# Designing a minibinder for dynein light chain

The target was dynein light chain: MCDRKAVIKNADMSEEMQQDSVECATQALEKYNIEKDIAAHIKKGFDKKYNPTWHCIVGRNFGSYVTHETKHFIYFYLGQVAILLFKSG

The binder began as: GSERLYNEEMIFQYEDENGVMQAFIVPGKVRSERENRIYQRFFEILKENGGDFKDAFLELAKALEDEGVSEEEAEEILDELEKLGVVRVN

Folding the sequences together gives this model.
């Protein structure tokens, strides 16, 4: 088990999806080291489970301006990595 | 006081005039209290303008000029906001 802590900073998302977001991100961080690859893994997992179209940004300190569907937005930390995941379209 | 301290990221969410959800994430960095108020003011203007980024940006720029904010400080904040406005996903 990784020693990364999950801290949800802002969520407009069901608790089930929030759990899936953290689990998916954990798996992605175990598999990939490059932020773009981590984001792609999470997006693909969510597109498959919850239908397109999801967008994911992974980084340590990033800005973003996004449009999202209600109940389909989460911004959280897993360890020192910030993850933005949302559905738009 | 007016010390420059590290500030965590700011997250602003709002519903625009068309009922569409918008979210801004402003990265954490060292900022003065005045700089933080300027970001908050921008997002208030943005909500009042129904989410029109260009109009909000121009309104903020004029307000900063009217309040006598230094050109260097204004340029830095406006540059950061402009970069945020360019990175947009549907």
């Amino acid at each position: 088990m990784c020693d990364r802590k999950a801290v949800i900073k802002n969520a407009d998302m069901s608790e089930e999806m929030q759990q899936d977001s953290v689990e998916c991100a954990t798996q992605a961080l175990e598999k990939y080291n490059i932020e773009k690859d981590i984001a792609a893994h999470i997006k693909k997992g969510f597109d498959k489970k919850y239908n397109p179209t999801w967008h994911c940004i992974v980084g340590r300190n990033f800005g973003s301006y996004v449009t999202h569907e209600t109940k389909h937005f989460i911004y959280f930390y897993l360890g020192q990595v910030a993850i933005l995941l949302f559905k738009s379209g | 006081g007016s010390e420059r301290l590290y500030n965590e990221e700011m997250i602003f969410q709002y519903e625009d005039e068309n009922g569409v959800m918008q979210a801004f994430i402003v990265p954490g960095k060292v900022r003065s209290e005045r700089e933080n108020r300027i970001y908050q003011r921008f997002f208030e203007i943005l909500k009042e303008n129904g989410g029109d980024f260009k109009d909000a940006f121009l309104e903020l720029a004029k307000a900063l000029e009217d309040e006598g904010v230094s050109e260097e400080e204004a340029e830095e904040i406006l540059d950061e906001l402009e970069k945020l406005g360019v990175v947009r996903v549907n």

All structures and effects on binding described here were predicted by computation, and none was measured in an experiment.

## The paired strand and its neighbours

Round 1 made p.Gln22His in the binder strand that paired with the target. Gln22 had rested against target Tyr65 and Thr67, hydrogen bonding to the latter. The variant was predicted to engage the target more strongly than the starting design and became the baseline, the design on which further mutations were made. His22 kept both neighbours but hydrogen bonded to Tyr65, which lost its bond to binder Tyr14. A polar ring probably suited the aromatic tyrosine.

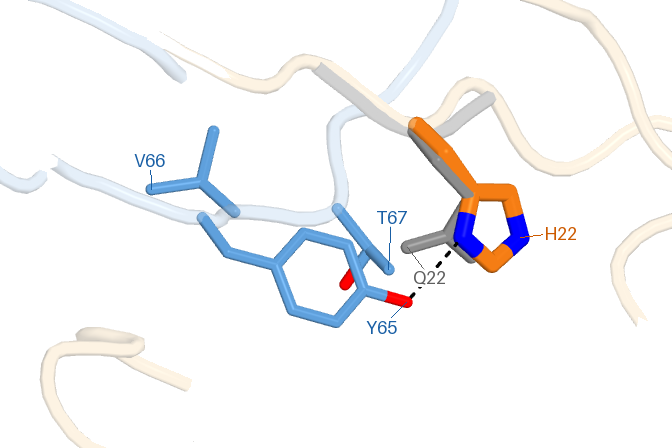
The p.Gln22His site, with the old side chain in gray, the new in orange, and target Tyr65, Val66 and Thr67 in blue. These views use one predicted model apiece and draw its polar contacts as dashes; only those that persist from model to model count as bonds in the text.

Round 2 tried p.Ala23Glu + p.Pro27Lys + p.Val89Ala. Ala23 had paired with target Val66 and touched Phe73, Pro27 had covered target Asn61 to Gly63, and Val89 had met target His55, Val66 and Phe86. Predicted affinity fell sharply. No reliable complex emerged, so the cause was uncertain, though burying a charge beside Phe73 was plausibly costly.

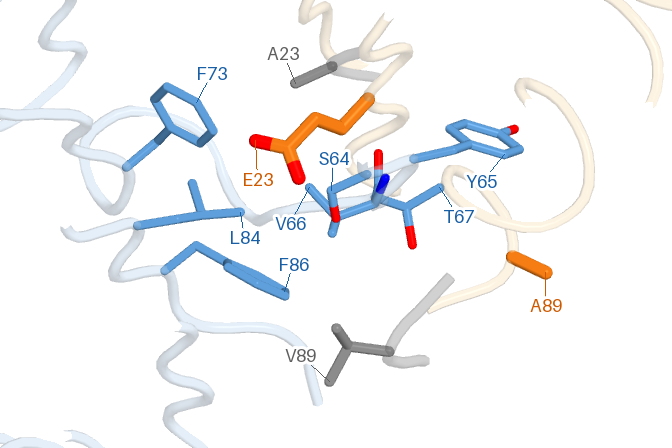
Mutations p.Ala23Glu + p.Val89Ala, overlaid on the earlier pose near target Val66, Phe73 and Phe86.

Round 3 examined p.Glu9Pro + p.Met21Lys + p.Ala23Val + p.Phe24Val. On the target, Glu9 had contacted Tyr75 and Tyr77, Met21 His68 and Thr70, Ala23 Val66 and Phe73, and Phe24 Tyr65. Modelled binding was enhanced, and all four entered the baseline. The strand positions kept their partners, while Pro9 lost the hydrogen bond to Tyr77. Valine may have filled the space beside Phe73 better, but its effect was not isolated.

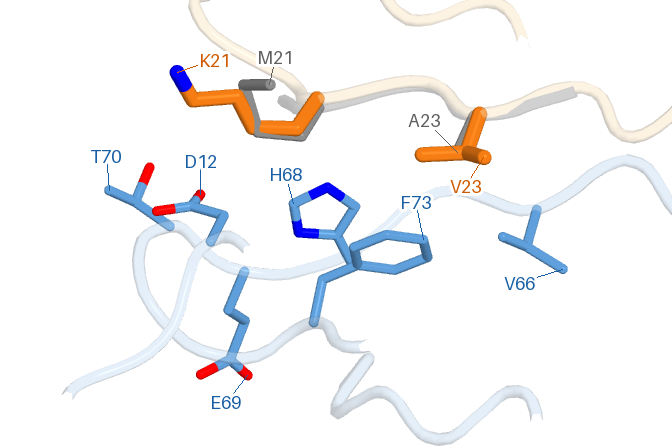
Mutations p.Met21Lys + p.Ala23Val beside target Val66, His68, Thr70 and Phe73.

Round 4 introduced p.Gln13Val + p.Val24Ile + p.Ile25Phe + p.Phe53Trp. Gln13 had hydrogen bonded to target Asn10, Val24 and Phe53 had touched target Tyr65, and Ile25 had sat among target Phe62, Tyr75 and Leu84. Predicted binding weakened greatly. Val13 lost the hydrogen bond, and Phe25 additionally reached target Phe73. Three enlarged side chains may have crowded the interface.

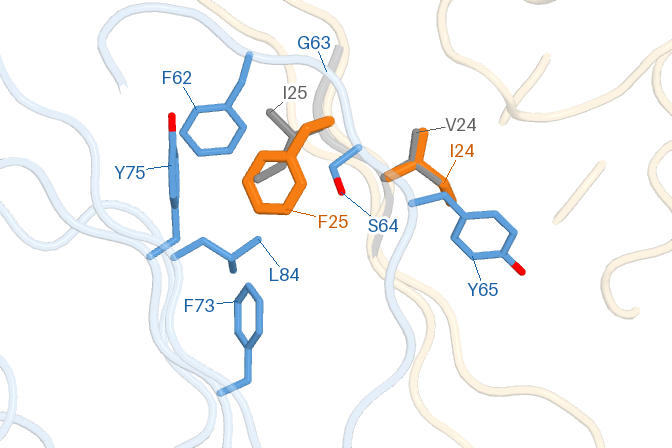
Mutations p.Val24Ile + p.Ile25Phe among target Phe62, Tyr65, Phe73, Tyr75 and Leu84.

Round 5 tested p.Pro9Ala + p.Gly28Ala + p.Leu46Ala + p.Val69Ala. Pro9 had grazed target Asn61, Tyr75 and Tyr77, Gly28 had bonded to Asn61 through its backbone, and the others had no lasting target contact. The computed verdict was improved binding, giving a new baseline. Ala28 kept its bond, and Ala9 remained peripheral. The contacts offered no clear explanation, although replacing glycine might have steadied the loop.

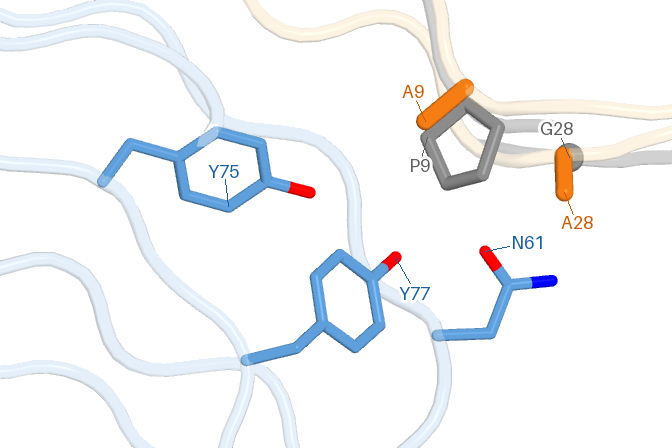
Mutations p.Pro9Ala + p.Gly28Ala near target Asn61, Tyr75 and Tyr77.

Round 6 made p.Val24Ala + p.Ile25Val + p.Ala28Thr + p.Lys54Glu. Val24 and, faintly, Lys54 had touched target Tyr65, Ile25 had met target Tyr75 and Leu84, and Ala28 had bonded to target Asn61. The variant was predicted to engage far less strongly than the baseline. The backbone bonds survived, but Val25 no longer reached target Leu84, suggesting that the trimmed strand left hydrophobic space unfilled.

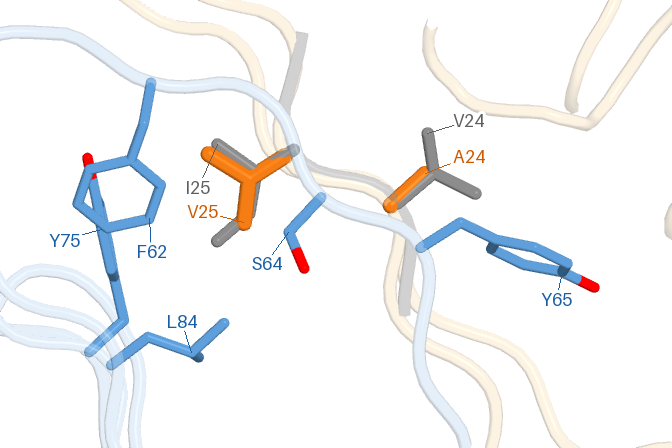
Mutations p.Val24Ala + p.Ile25Val beside target Tyr65, Tyr75 and Leu84.

Round 7 tried p.His22Gly + p.Val23Glu + p.Glu44Gln + p.Asp55Asn. His22 had engaged target Tyr65 and Thr67, and Val23 target Val66 and Phe73, while the others had no regular target partner. Predicted affinity dropped steeply, and the binder could not be placed with confidence. Glycine may have loosened the strand, and glutamate again brought charge to a hydrophobic site.

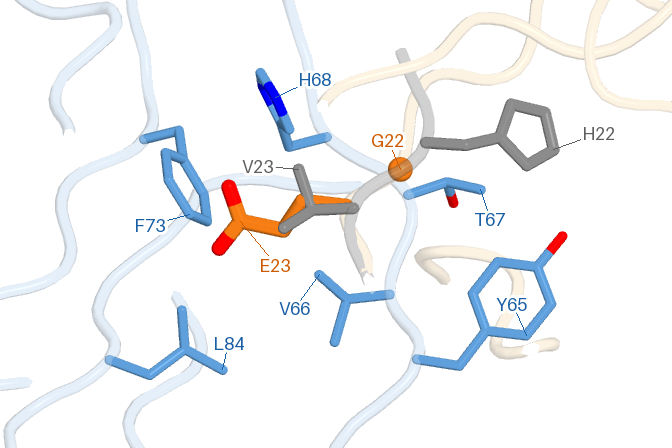
Mutations p.His22Gly + p.Val23Glu, overlaid on the earlier pose near target Tyr65, Thr67 and Phe73.

## Along target Asn61 to His68

Round 8 examined p.Leu84Tyr in a binder helix, where leucine had lain against target Gly63 and Ser64. Modelled binding was greatly diminished. Tyr84 retained Gly63 but lost Ser64, so its long, rigid ring probably fitted poorly this close to the target backbone.

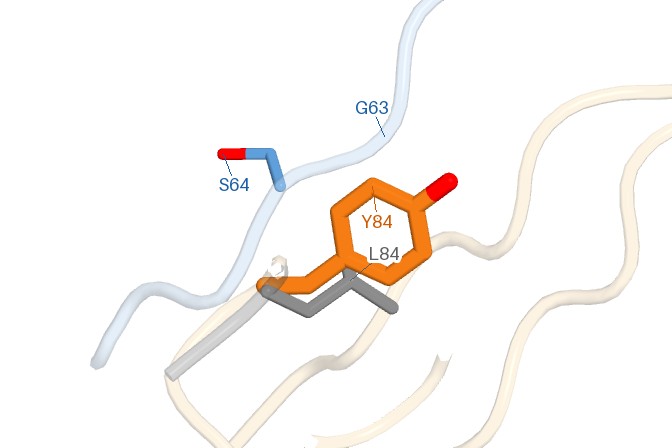
Binder mutation p.Leu84Tyr beside target Gly63 and Ser64.

Round 9 introduced p.Lys21Met + p.Val23Leu + p.Val24Ser + p.Asp52Phe. Lys21 had paired with target His68, Val23 had met target Val66 and Phe73, Val24 had touched target Tyr65, and Asp52 had no stable target contact. Predicted binding weakened severely, leaving no trustworthy complex. Since methionine had served at position 21 before, an oversized Leu23 or a polar Ser24 seemed a likelier cause.

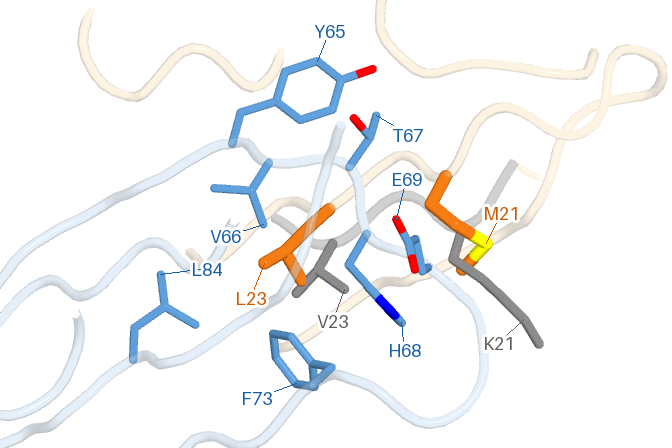
Mutations p.Lys21Met + p.Val23Leu, overlaid on the earlier pose near target Val66, His68 and Phe73.

Round 10 tested p.Gln13Tyr + p.Lys21Leu + p.Ile25Ser + p.Val86Leu. The first three residues had hydrogen bonded to target Asn10, His68 and Ser64 respectively, and Val86 had brushed target Tyr65. The computed verdict was much reduced binding, with the binder's placement unresolved. Serine probably could not replace isoleucine against target Tyr75 and Leu84, though the other mutations may have contributed.

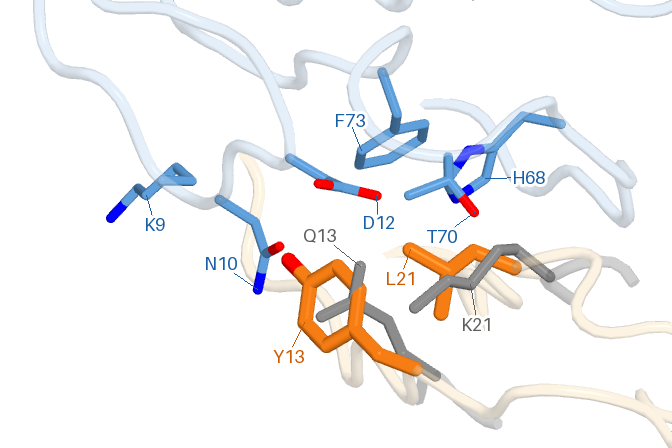
Mutations p.Gln13Tyr + p.Lys21Leu, overlaid on the earlier pose near target Asn10, His68 and Thr70.

Round 11 made p.Val24Met + p.Pro27Glu + p.Ala28Ile + p.Phe53Gln. Val24 and Phe53 had leaned on target Tyr65, while Pro27 and Ala28 had followed the target loop from Asn61 to Gly63. The variant was expected to engage far less strongly than the baseline. Without a dependable model, disturbed packing at both sites remained only a possible explanation.

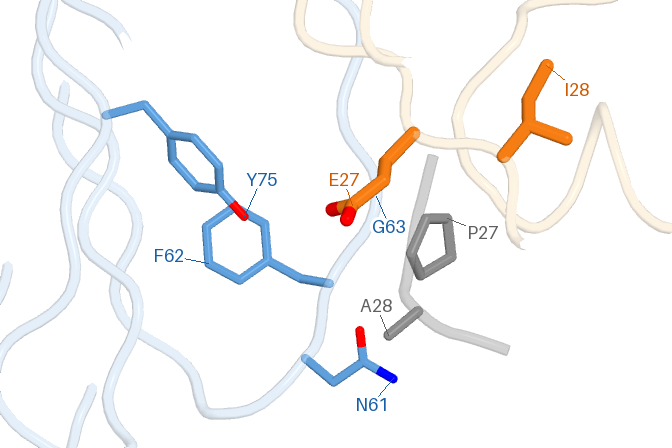
Mutations p.Pro27Glu + p.Ala28Ile, overlaid on the earlier pose near target Asn61, Phe62 and Gly63.

Round 12 tried p.Leu84Ile at the binder leucine facing target Gly63 and Ser64. Predicted affinity held about level, and the baseline kept leucine. Ile84 preserved both contacts and added target Tyr65, suggesting that a similarly sized aliphatic chain sufficed. Binder Ile11 lost its contact with target Phe73 at no evident net cost.

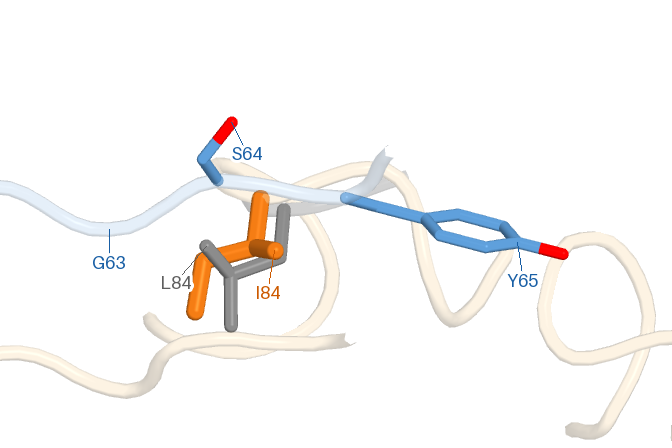
Binder mutation p.Leu84Ile beside target Gly63, Ser64 and Tyr65.

Round 13 examined p.Ala9Pro + p.Phe43Tyr + p.Leu84Ile. Ala9 had skimmed target Tyr75 and Tyr77, Phe43 had no persistent target contact, and binder Leu84 had met target Gly63 and Ser64. Modelled binding was strongly diminished. Pro9 stayed marginal and Ile84 sat as in round 12, so the contacts did not explain the loss. Both had been tolerated separately, which hinted that Tyr43 disturbed the binder's own fold.

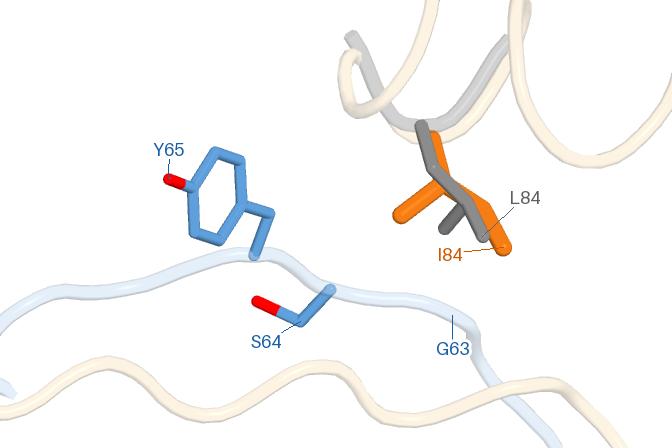
The p.Leu84Ile site in this combination, with target Gly63, Ser64 and Tyr65.

Round 14 introduced p.Pro27Thr, where proline had rested on target Phe62 and Gly63. Predicted binding weakened greatly. Thr27 touched target Asn61 and Phe62 instead, and the binder shifted on the target. Proline's rigid, nonpolar ring had probably held the loop in a matching shape.

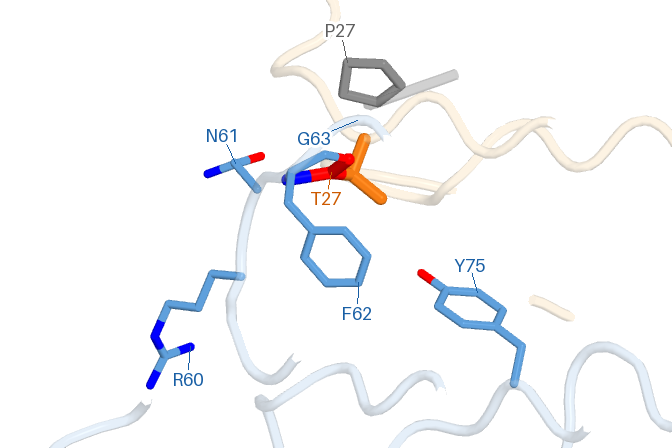
Mutation p.Pro27Thr beside target Asn61, Phe62 and Gly63.

## The strand's ends and flanking residues

Round 15 tested p.Ile11Trp + p.Lys21Ala + p.Ala28Tyr. Ile11 had touched target Asn10 and Phe73, while Lys21 and Ala28 had made backbone bonds to target His68 and Asn61. The computed verdict was greatly reduced binding. Both bonds persisted, Tyr28 leaned on Asn61, Trp11 traded Phe73 for target Lys9 and Tyr75, and binder Glu8 formed a salt bridge with Lys9. These contacts left the loss unexplained, though the bulky rings may have fitted awkwardly.

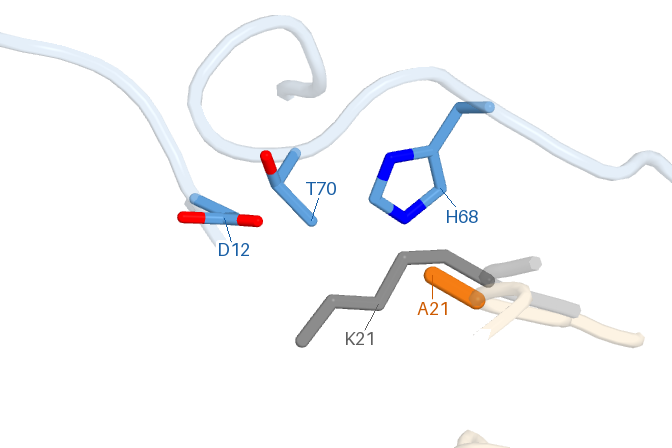
Mutation p.Lys21Ala near target Asp12, His68 and Thr70.

Round 16 made p.Ala9Ile + p.Lys21Ser + p.Ile25Val + p.Lys54Glu. Ala9 and Lys54 had only grazed the target, Lys21 had paired with target His68, and Ile25 had reached target Tyr75 and Leu84. The variant was predicted to engage less strongly than the baseline. Ile9 settled against Tyr75 and Ser21 kept the pairing, but Val25 again fell short of target Leu84, a plausible part of the loss.

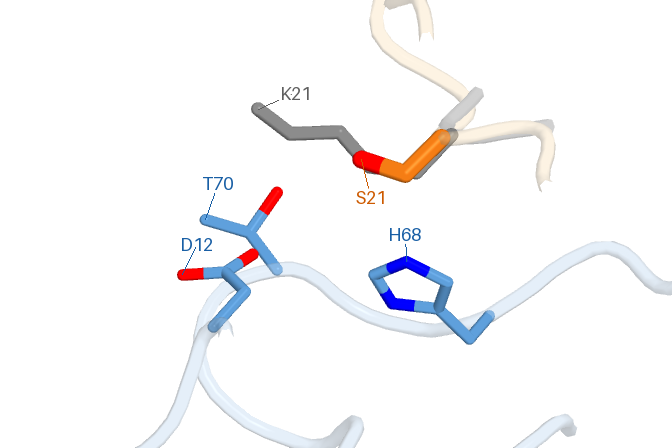
Mutation p.Lys21Ser near target Asp12, His68 and Thr70.

Round 17 tried p.Lys21Tyr + p.Pro27Phe + p.Asp52Asn + p.Leu84Gln. Lys21 had met target His68, binder Pro27 and Leu84 had both touched target Gly63, and Asp52 had lacked a target partner. Predicted affinity fell sharply, and no convincing arrangement was found. Losing proline was a reasonable suspect after round 14, as was making position 84 polar.

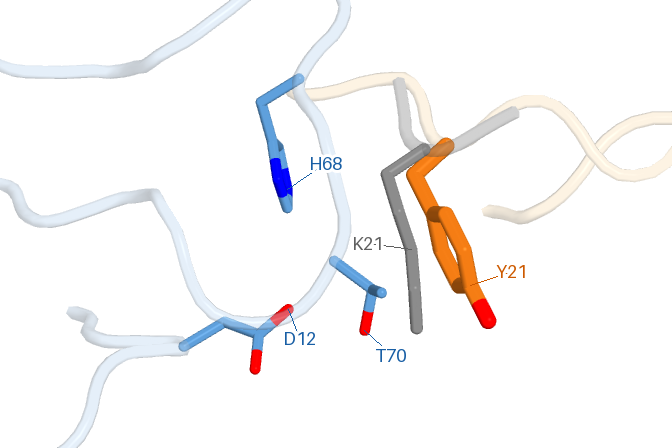
Mutation p.Lys21Tyr, overlaid on the earlier pose near target Asp12, His68 and Thr70.

Round 18 examined p.His22Gly + p.Val23Glu + p.Phe53Gly + p.Gly85Glu. His22, Phe53 and, lightly, Gly85 had contacted target Tyr65, while Val23 had met target Val66 and Phe73. Modelled binding was severely diminished, and the new contacts could not be established. Stripping two rings from Tyr65 while placing charge beside Phe73 probably undermined both faces of the strand.

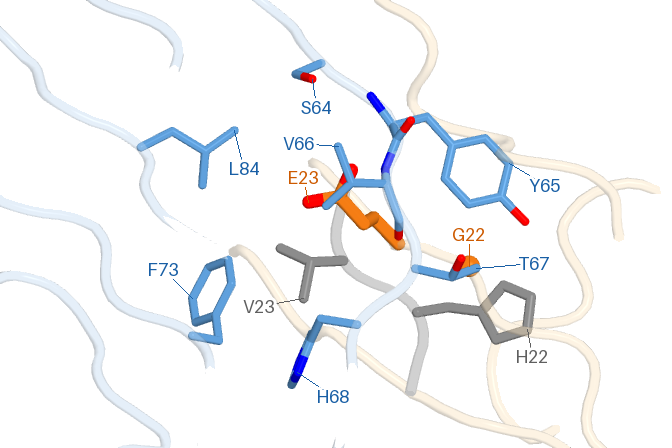
Mutations p.His22Gly + p.Val23Glu, overlaid on the earlier pose near target Tyr65, Val66 and Phe73.

Round 19 introduced p.Ala9Pro + p.Tyr14Leu + p.Ser32Thr. Ala9 had brushed target Tyr75 and Tyr77, and the other two had no sustained target contact. Predicted binding improved, and the variant became the baseline. Pro9 made only light contact, and Leu14 and Thr32 none that lasted. However, binder Glu8 gained a salt bridge with target Lys9, and binder Ile11 and Gln13 settled against target Tyr75 and Asn10 respectively. The benefit was probably indirect and could not be assigned to one mutation.

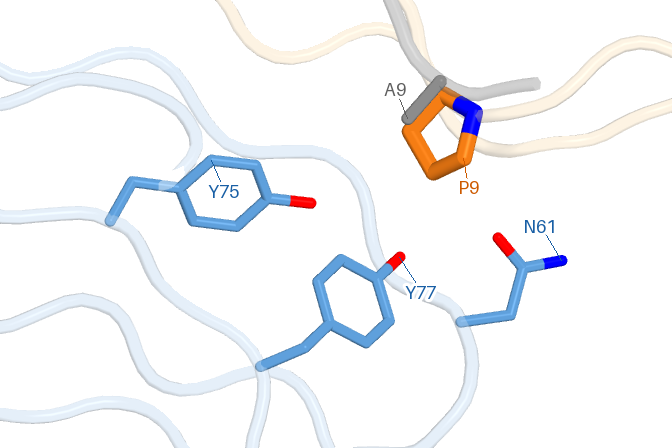
Mutation p.Ala9Pro near target Asn61, Tyr75 and Tyr77.

## The whole interface

The best design came from round 19, building on rounds 1, 3 and 5. Its interface was modelled with confidence, and it was predicted to bind far better than the starting design.

Its sequence was: GSERLYNEPMIFQLEDENGVKHVVIVPAKVRTERENRIYQRFFEIAKENGGDFKDAFLELAKALEDEGASEEEAEEILDELEKLGVVRVN

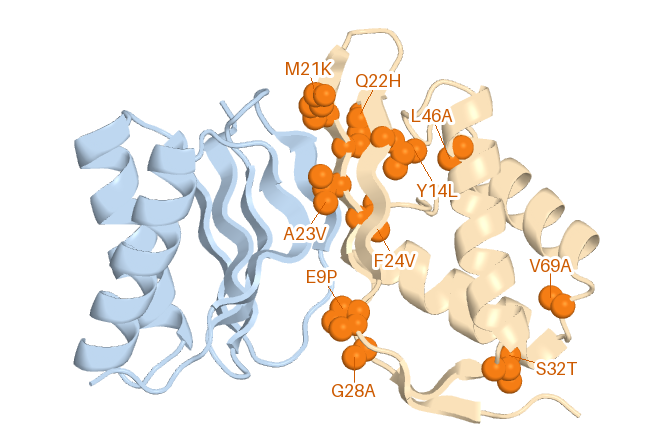
The final complex, with the target in pale blue, the binder in pale orange, and side chains that differ from the start as orange spheres.

The predictions favored a binder strand whose backbone paired at positions 21, 23 and 25 with target His68, Val66 and Ser64. Lysine served at 21, a compact valine at 23 met target Phe73, and isoleucine at 25 reached target Tyr75 and Leu84. On the other face, binder His22 offered target Tyr65 a ring and a hydrogen bond, supported by nonpolar Val24 and Phe53. Around the strand, the favored designs had proline at 27 against the target loop, leucine or isoleucine at 84 against target Gly63 and Ser64, and nonpolar Ile11 and hydrogen-bonding Gln13 beside target Asn10.

The predictions most directly disfavored threonine at binder position 27 and tyrosine at 84, each tested alone. Combined mutations also argued, less conclusively, against charge or extra bulk at 23, glycine at 22, and smaller, polar or aromatic replacements at 25. Overall, they favored side chains sized to their sites, and added contacts alone did not ensure better predicted binding.